Interface substitutions in a minibinder against a putative quinol monooxygenase

An aspartate on a strand, flanked by a second aspartate and by aromatic side chains, marks the site addressed here on a putative quinol monooxygenase from Enterobacterales. The binder is a 79-residue minibinder. All structures and effects on binding are computed rather than measured.

Target sequence: MLNVIDEDFIKPESIDTVLPFYRVLIAATTEEPLCIACNLYRDEKDPGHFIFIEEWPDRAALDTHCTSEHFTRLVPLIDQHTRKAAQYILMDVRVDPER

Starting binder sequence: SKKMEVVNQIKEVLSIDTTKEPGKKAMELIQKYFAGEISVEELKEALENLLEEYRDKLSYKMYHVIKWYFNKFIKVAKQ

Here is the predicted structure of the unmutated complex.
């Protein structure tokens, strides 16, 4: 089980431009057979700060997602509008509350 | 041609900005391949080395996108 936090930082003037790309990306990603969850949120204090919260069975499933038509097409279109580098956290070890 | 179609896709993906070094270097390597100065196998290795050289300057997502398009070109070039 692999959990992902993926934070994009979009230029304020580009938010309206990237929103349609994000919507198509999310819709296509959630239809992937191996996608357990893919949700996109916006930071209340920074409207250009977009946060993906994703869940995949393993790293191979995430790698497969990165080769999909929607990913390879849409990610570059969004990346052209970033104001700083995306941050990416991969979390495969859960802290067990009973251990 | 099929090769030129993929080259154009690579240019679009890299958001060809003449100041972006990995994109410029990738195009130079592809031109050497078209000129016969390097083989397709030499091109494959050079593109892989270029991608790893710039890995720390690329987001996780863009690293994989660029890798995918480079591999697409190599596949077409070997046909």
């Amino acid at each position: 089980m692999l959990n992902v936090i993926d934070e994009d930082f979009i230029k304020p003037e580009s938010i309206d431009t990237v929103l349609p790309f994000y919507r198509v990306l999310i819709a296509a990603t959630t239809e992937e057979p191996l996608c357990i969850a893919c949700n996109l949120y916006r930071d209340e204090k920074d409207p250009g700060h977009f946060i993906f919260i994703e869940e995949w069975p393993d790293r191979a499933a995430l790698d497969t997602h990165c080769t999909s038509e929607h990913f390879t097409r849409l990610v570059p279109l969004i990346d052209q509008h970033t104001r700083k580098a995306a941050q990416y956290i991969l979390m495969d070890v859960r802290v067990d509350p009973e251990r | 041609s099929k090769k030129m179609e993929v080259v154009n896709q690579i240019k679009e993906v890299l958001s060809i900005d003449t100041t972006k070094e990995p994109g410029k270097k990738a195009m130079e390597l592809i031109q050497k391949y078209f000129a016969g100065e390097i083989s397709v196998e030499e091109l494959k290795e050079a593109l892989e080395n270029l991608l790893e050289e710039y890995r720390d300057k690329l987001s996780y997502k863009m690293y994989h996108v660029i890798k995918w398009y480079f591999n697409k070109f190599i596949k077409v070039a070997k046909q």

In the starting model, the binder's fourth helix lies across the site, and its K61 meets the two target aspartates, D6 and D8. Each candidate is made from, and compared with, the best design so far. Substitutions always refer to the binder.

The first candidate combines V13->I, K61->L and H64->K. Binder V13, in the first helix, grazes target P76, K61 forms salt bridges with target D6 and D8 while lying against F71 and V75, and H64 touches target C66. Carrying these substitutions, the binder is predicted to attach much less firmly. No reliable pose emerges. Leucine cannot pair with the aspartates, a plausible cause that is not isolated here.

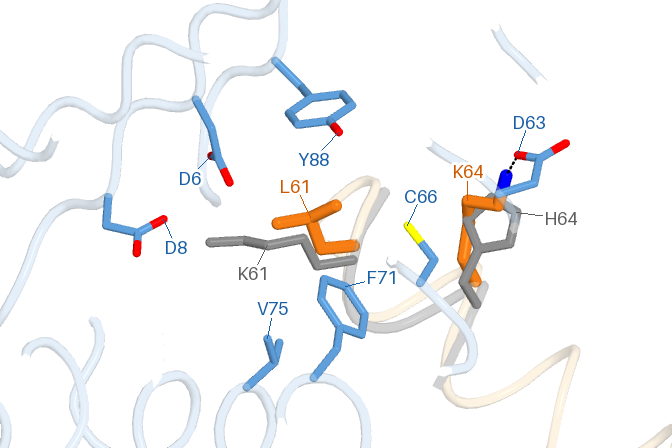
K61->L and H64->K near target D6, D8 and C66, with old side chains in gray, new ones in orange and target residues in blue. Throughout, dashed lines are the polar contacts of just the one model drawn; the text goes by what most predictions agree on, which may be fewer bonds.

M62->S replaces a fourth-helix methionine that rests on target V75, P76 and D79. Its predicted status is diminished affinity versus the starting design. The binder's placement becomes uncertain, and serine is probably too short and polar to cover the valine and proline.

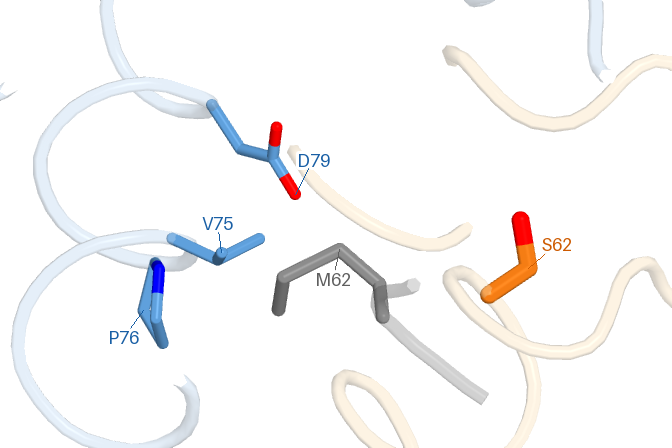
M62->S beside target V75, P76 and D79.

M62->Y, H64->L and Y69->Q alter that methionine, the histidine on target C66 and a fourth-helix tyrosine on target T72. When they are put into the binder, modelled affinity falls sharply. Without a dependable pose, contacts cannot show which substitution is responsible.

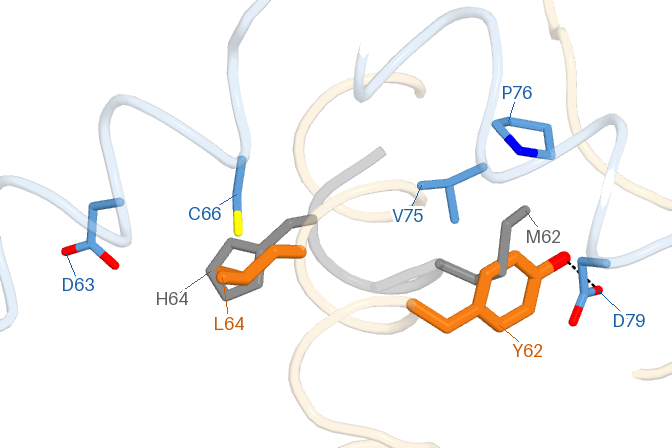
M62->Y and H64->L near target C66, V75, P76 and D79.

Y60->D exchanges a fourth-helix tyrosine that hydrogen-bonds to target R59 and leans on Y88. With it applied, binding is expected to be greatly reduced. The complex is no longer well defined. Aspartate gives up the ring's surface and brings negative charge toward an acidic site, either of which could be costly.

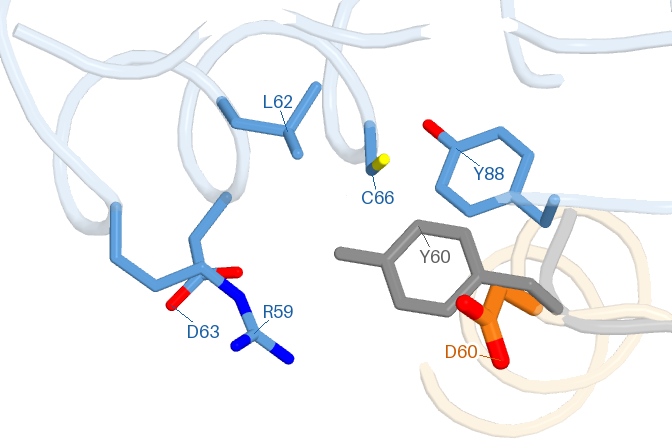
Y60->D laid onto the earlier design's pose, near target R59, D63 and Y88.

S15->T, Y60->F and M62->A change a loop serine with no lasting target contact, the tyrosine by target R59 and Y88, and the methionine over target V75 and P76. Applied to this binder, they are predicted to be highly detrimental. No trustworthy pose results. Shortening binder M62 may contribute, as the serine variant suggests.

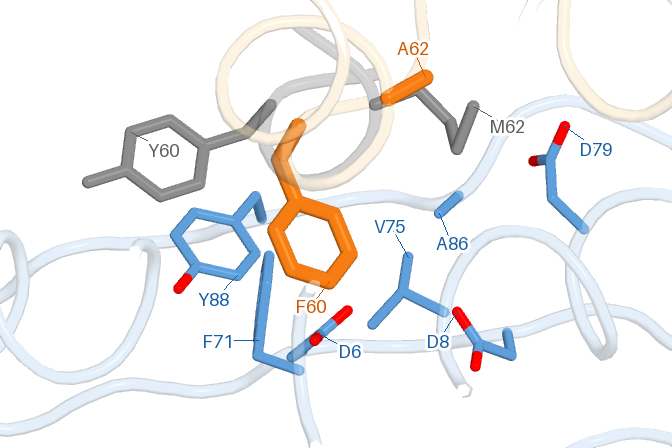
Y60->F and M62->A laid onto the earlier design's pose, near target V75, D79 and Y88.

V13->N, K61->R and Y69->W replace residues that meet target P76, the aspartate pair and T72, respectively. The computed result is weaker binding. Although arginine keeps the positive charge, the binder finds no convincing placement, and the cause remains unresolved.

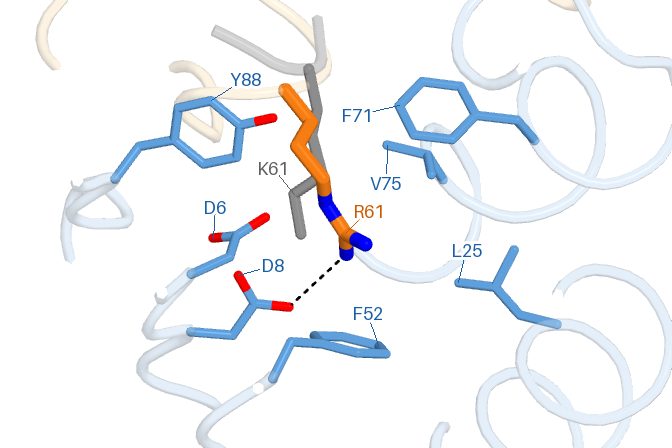
K61->R among target D6, D8, F71, V75 and Y88.

H64->Q, still made on the starting design, swaps the histidine against target C66. Carrying it, the binder is predicted to attach much more firmly. Glutamine keeps that contact, and binder K61 now also reaches target Y88. A flexible, neutral amide may let the helix settle more closely than the ring does. The substitution is carried forward.

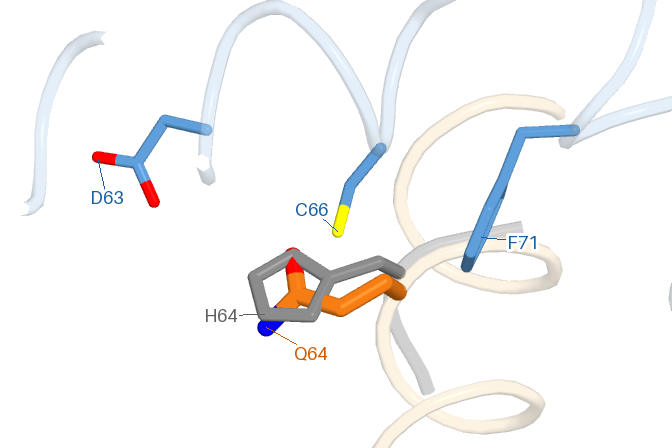
H64->Q beside target D63, C66 and F71.

I16->S changes a loop isoleucine lying against target P76, D79 and Q80. Its predicted status is improved affinity over the best design so far. Serine leaves target P76, stays against D79 and Q80, and adds a hydrogen bond to D79. A small hydroxyl probably suits this polar edge better than a branched hydrocarbon does. This substitution is also kept.

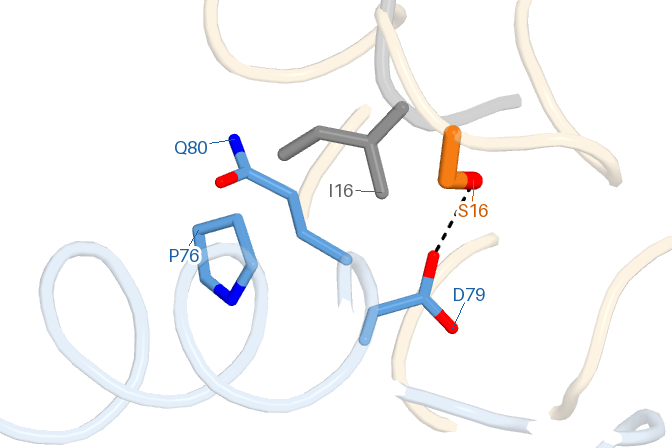
I16->S beside target P76, D79 and Q80.

Y69->W enlarges a tyrosine that now both rests on target T72 and hydrogen-bonds to its backbone. When it is put into the binder, predicted affinity falls. Tryptophan preserves the hydrogen bond but loses the packing, suggesting that the larger ring cannot satisfy both at once.

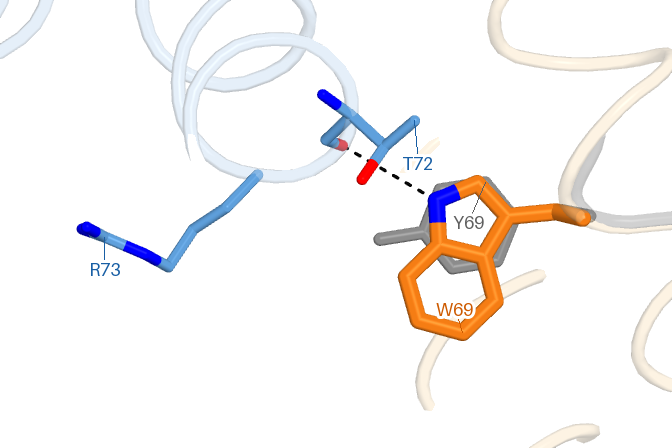
Y69->W beside target T72 and R73.

S15->N, Y60->I and Y69->S come next. At this stage binder S15 hydrogen-bonds to target Q80, Y60 lies against target L62 and Y88, and Y69 holds target T72. With these substitutions applied, binding is expected to be strongly reduced. The asparagine only brushes target Q80, the isoleucine retains Y88 alone, and the serine makes no stable contact. Binder V65 picks up target T72, but binder E12 and K61 lose target Q80 and Y88, respectively. The cost is probably spread over several positions.

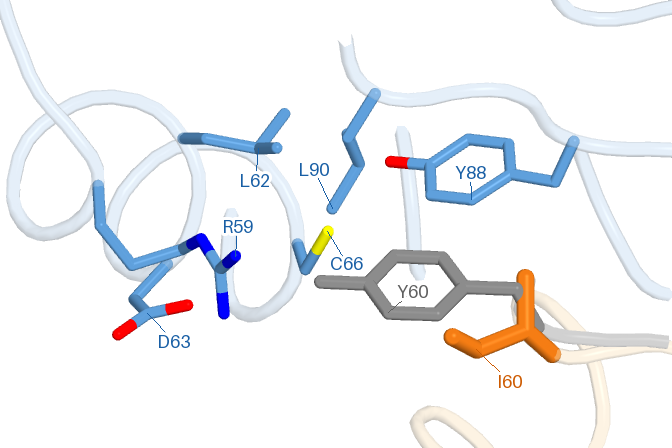
Y60->I near target R59, L62 and Y88.

E12->S replaces a first-helix glutamate whose backbone hydrogen-bonds to target Q80. Applied to this binder, it is predicted to be roughly neutral. Serine makes the same bond, as is reasonable for an interaction that uses the main chain. The best design so far keeps its glutamate.

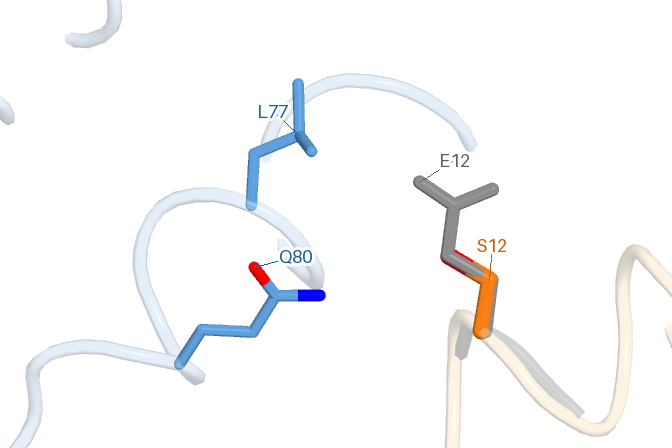
E12->S near target L77 and Q80.

K61->R, now alone, changes the lysine that pairs with target D6 and D8 and contacts F71, V75 and Y88. The computed result is weaker binding. Both salt bridges survive, but the contact with target Y88 disappears. The broad, flat guanidinium group may fit this space less well than lysine's compact tip.

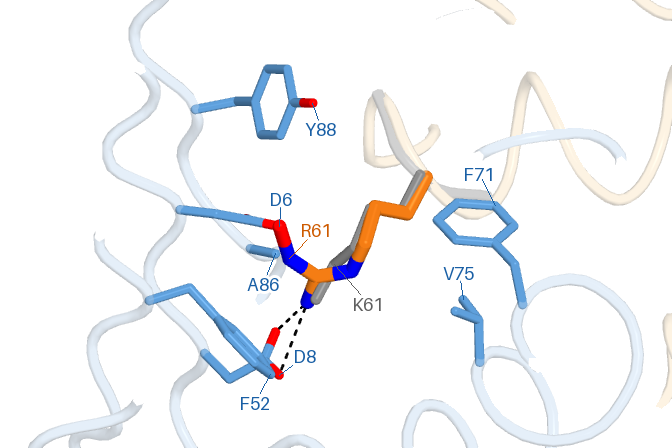
K61->R among target D6, D8, F71 and Y88.

Y60->W, Q64->F and V65->F enlarge three fourth-helix residues, the first on target L62 and Y88, the second on C66, and the third on F71, V75 and P76. Carrying them, the binder is predicted to attach far less firmly. No reliable pose remains. The combined bulk may hold the helix away from the target.

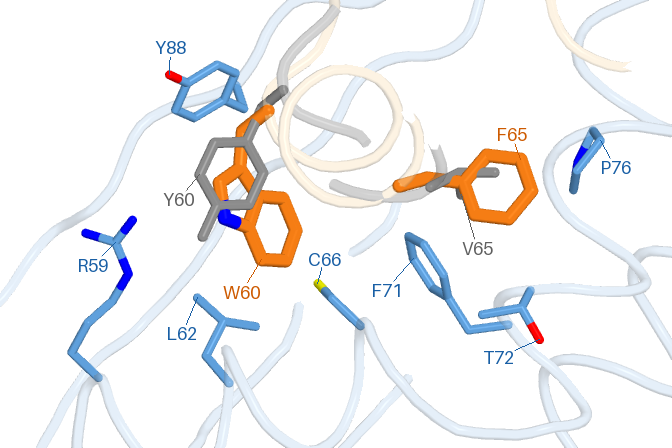
Y60->W and V65->F near target L62, F71, P76 and Y88.

Q64->W changes only the glutamine on target C66. Its predicted status is diminished affinity. Tryptophan spreads across target D63, C66 and T67, yet binder S15 loses its hydrogen bond to target Q80 and binder K61 parts from target Y88. The extra local contact seems to come at the expense of the fit elsewhere.

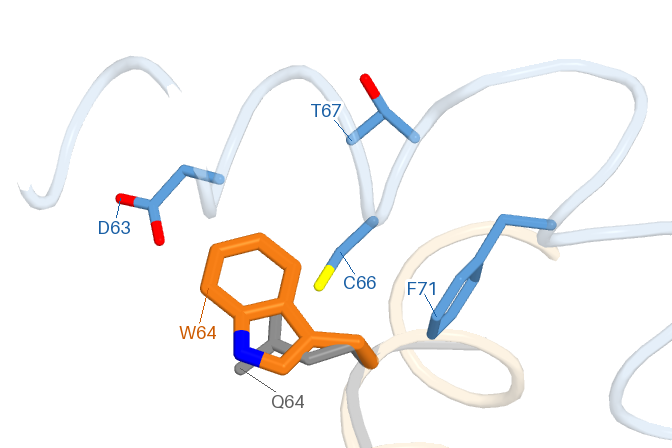
Q64->W beside target D63, C66 and T67.

V13->A, I66->T and W68->F shrink the valine on target P76, a fourth-helix isoleucine without a persistent target contact, and a nearby tryptophan on target T67 and T72. When they are put into the binder, modelled affinity rises. Alanine and phenylalanine keep their predecessors' partners, threonine stays off the target, and binder S59 loses a contact with target A86. These contacts do not explain the gain, and no single substitution can be credited. All three are carried forward.

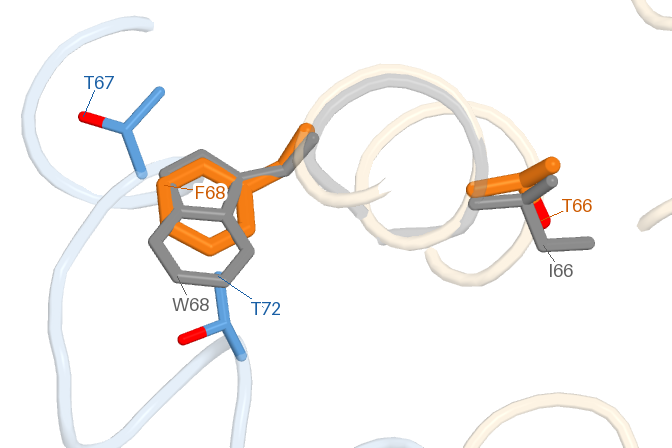
W68->F and I66->T, shown with target T67 and T72.

Y69->Q replaces the tyrosine that lies on target T72 and bonds to its backbone. With it applied, binding is expected to be reduced. Glutamine forms no lasting contact. Although it can donate a hydrogen bond, it probably lacks the reach and rigid surface of the phenol ring.

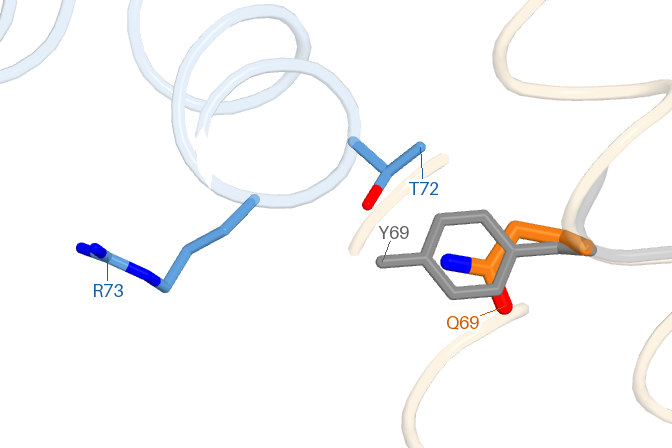
Y69->Q beside target T72 and R73.

K61->H again alters the lysine that bridges to target D6 and D8 amid F71, V75 and Y88. Applied to this binder, it is predicted to be severely detrimental. Histidine keeps the packing partners and hydrogen-bonds to target D6, but both salt bridges vanish. Because histidine is shorter and mostly uncharged at neutral pH, the result points to charge pairing as a major contribution here.

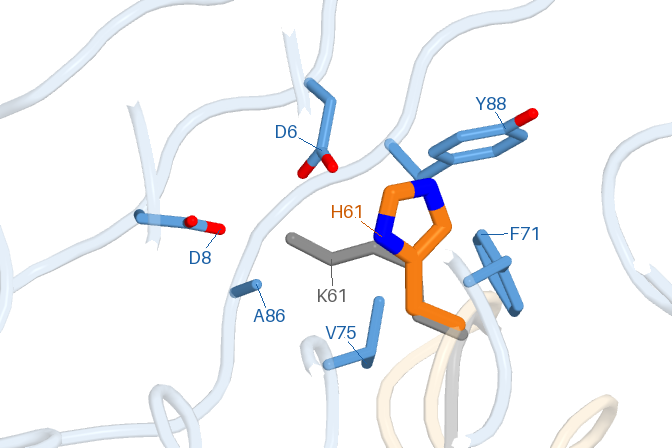
K61->H among target D6, D8, F71, V75 and Y88.

Y60->F, M62->A and F68->Y change the tyrosine on target Y88, the methionine on target V75, P76 and D79, and the phenylalanine on target T67 and T72. The computed result is weaker binding. Binder F60 adds target L62 and C66, Y68 keeps both target threonines, and A62 merely skims target D79. Binder Q64 gains target F71, while K61 loses target Y88. Uncovering the valine and proline may outweigh the new contacts, though the effects cannot be separated.

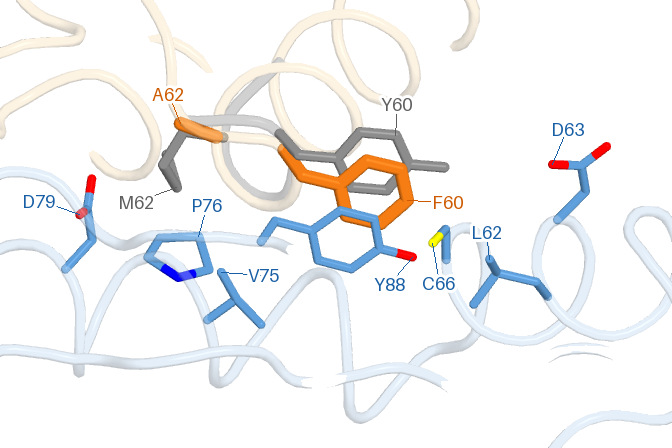
Y60->F and M62->A near target L62, C66, V75, P76, D79 and Y88.

A13->I, M62->F and F68->L replace the alanine on target P76, the methionine on target V75, P76 and D79, and the ring on target T67 and T72. Carrying them, the binder is predicted to attach much less firmly. Its position on the target becomes uncertain. Two bulkier side chains may crowd the same proline, but there are no dependable contacts to confirm this.

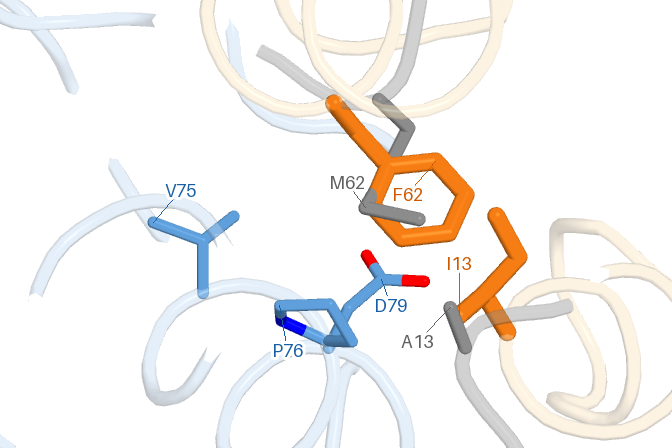
M62->F and A13->I near target V75, P76 and D79.

The best design overall carries V13->A, I16->S, H64->Q, I66->T and W68->F. It is predicted to bind far better than the starting design, and its interface is modelled with confidence.

Final binder sequence: SKKMEVVNQIKEALSSDTTKEPGKKAMELIQKYFAGEISVEELKEALENLLEEYRDKLSYKMYQVTKFYFNKFIKVAKQ

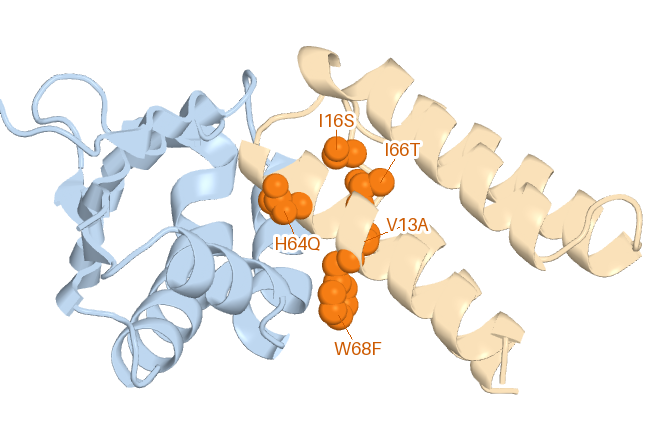
The whole final complex, with the target in pale blue, the binder in pale orange and side chains that differ from the start as orange spheres.

For this target, the predictions favor a helix that delivers a lysine from binder position 61 to target D6 and D8. Arginine serves less well there, and histidine much less well. Around that charge, binder M62 and V65 cover target V75 and P76 with nonpolar side chains of moderate size, Y60 sets a ring against target Y88, and Y69 supplies both packing and a hydrogen bond to the backbone at target T72. At binder position 64, against target C66, glutamine is preferred to histidine or tryptophan.

At the polar edge formed by target D79 and Q80, the predictions favor serine over isoleucine at binder position 16, alongside hydrogen bonds from binder S15 and the backbone of position 12, which accepts glutamate or serine. Binder A13, T66 and F68 are supported only as a group. The modelled outcomes argue against removing the charge at binder position 61, placing aspartate at 60, shortening 62, replacing the tyrosine at 69, or adding bulk along the helix face simply to touch more of the target.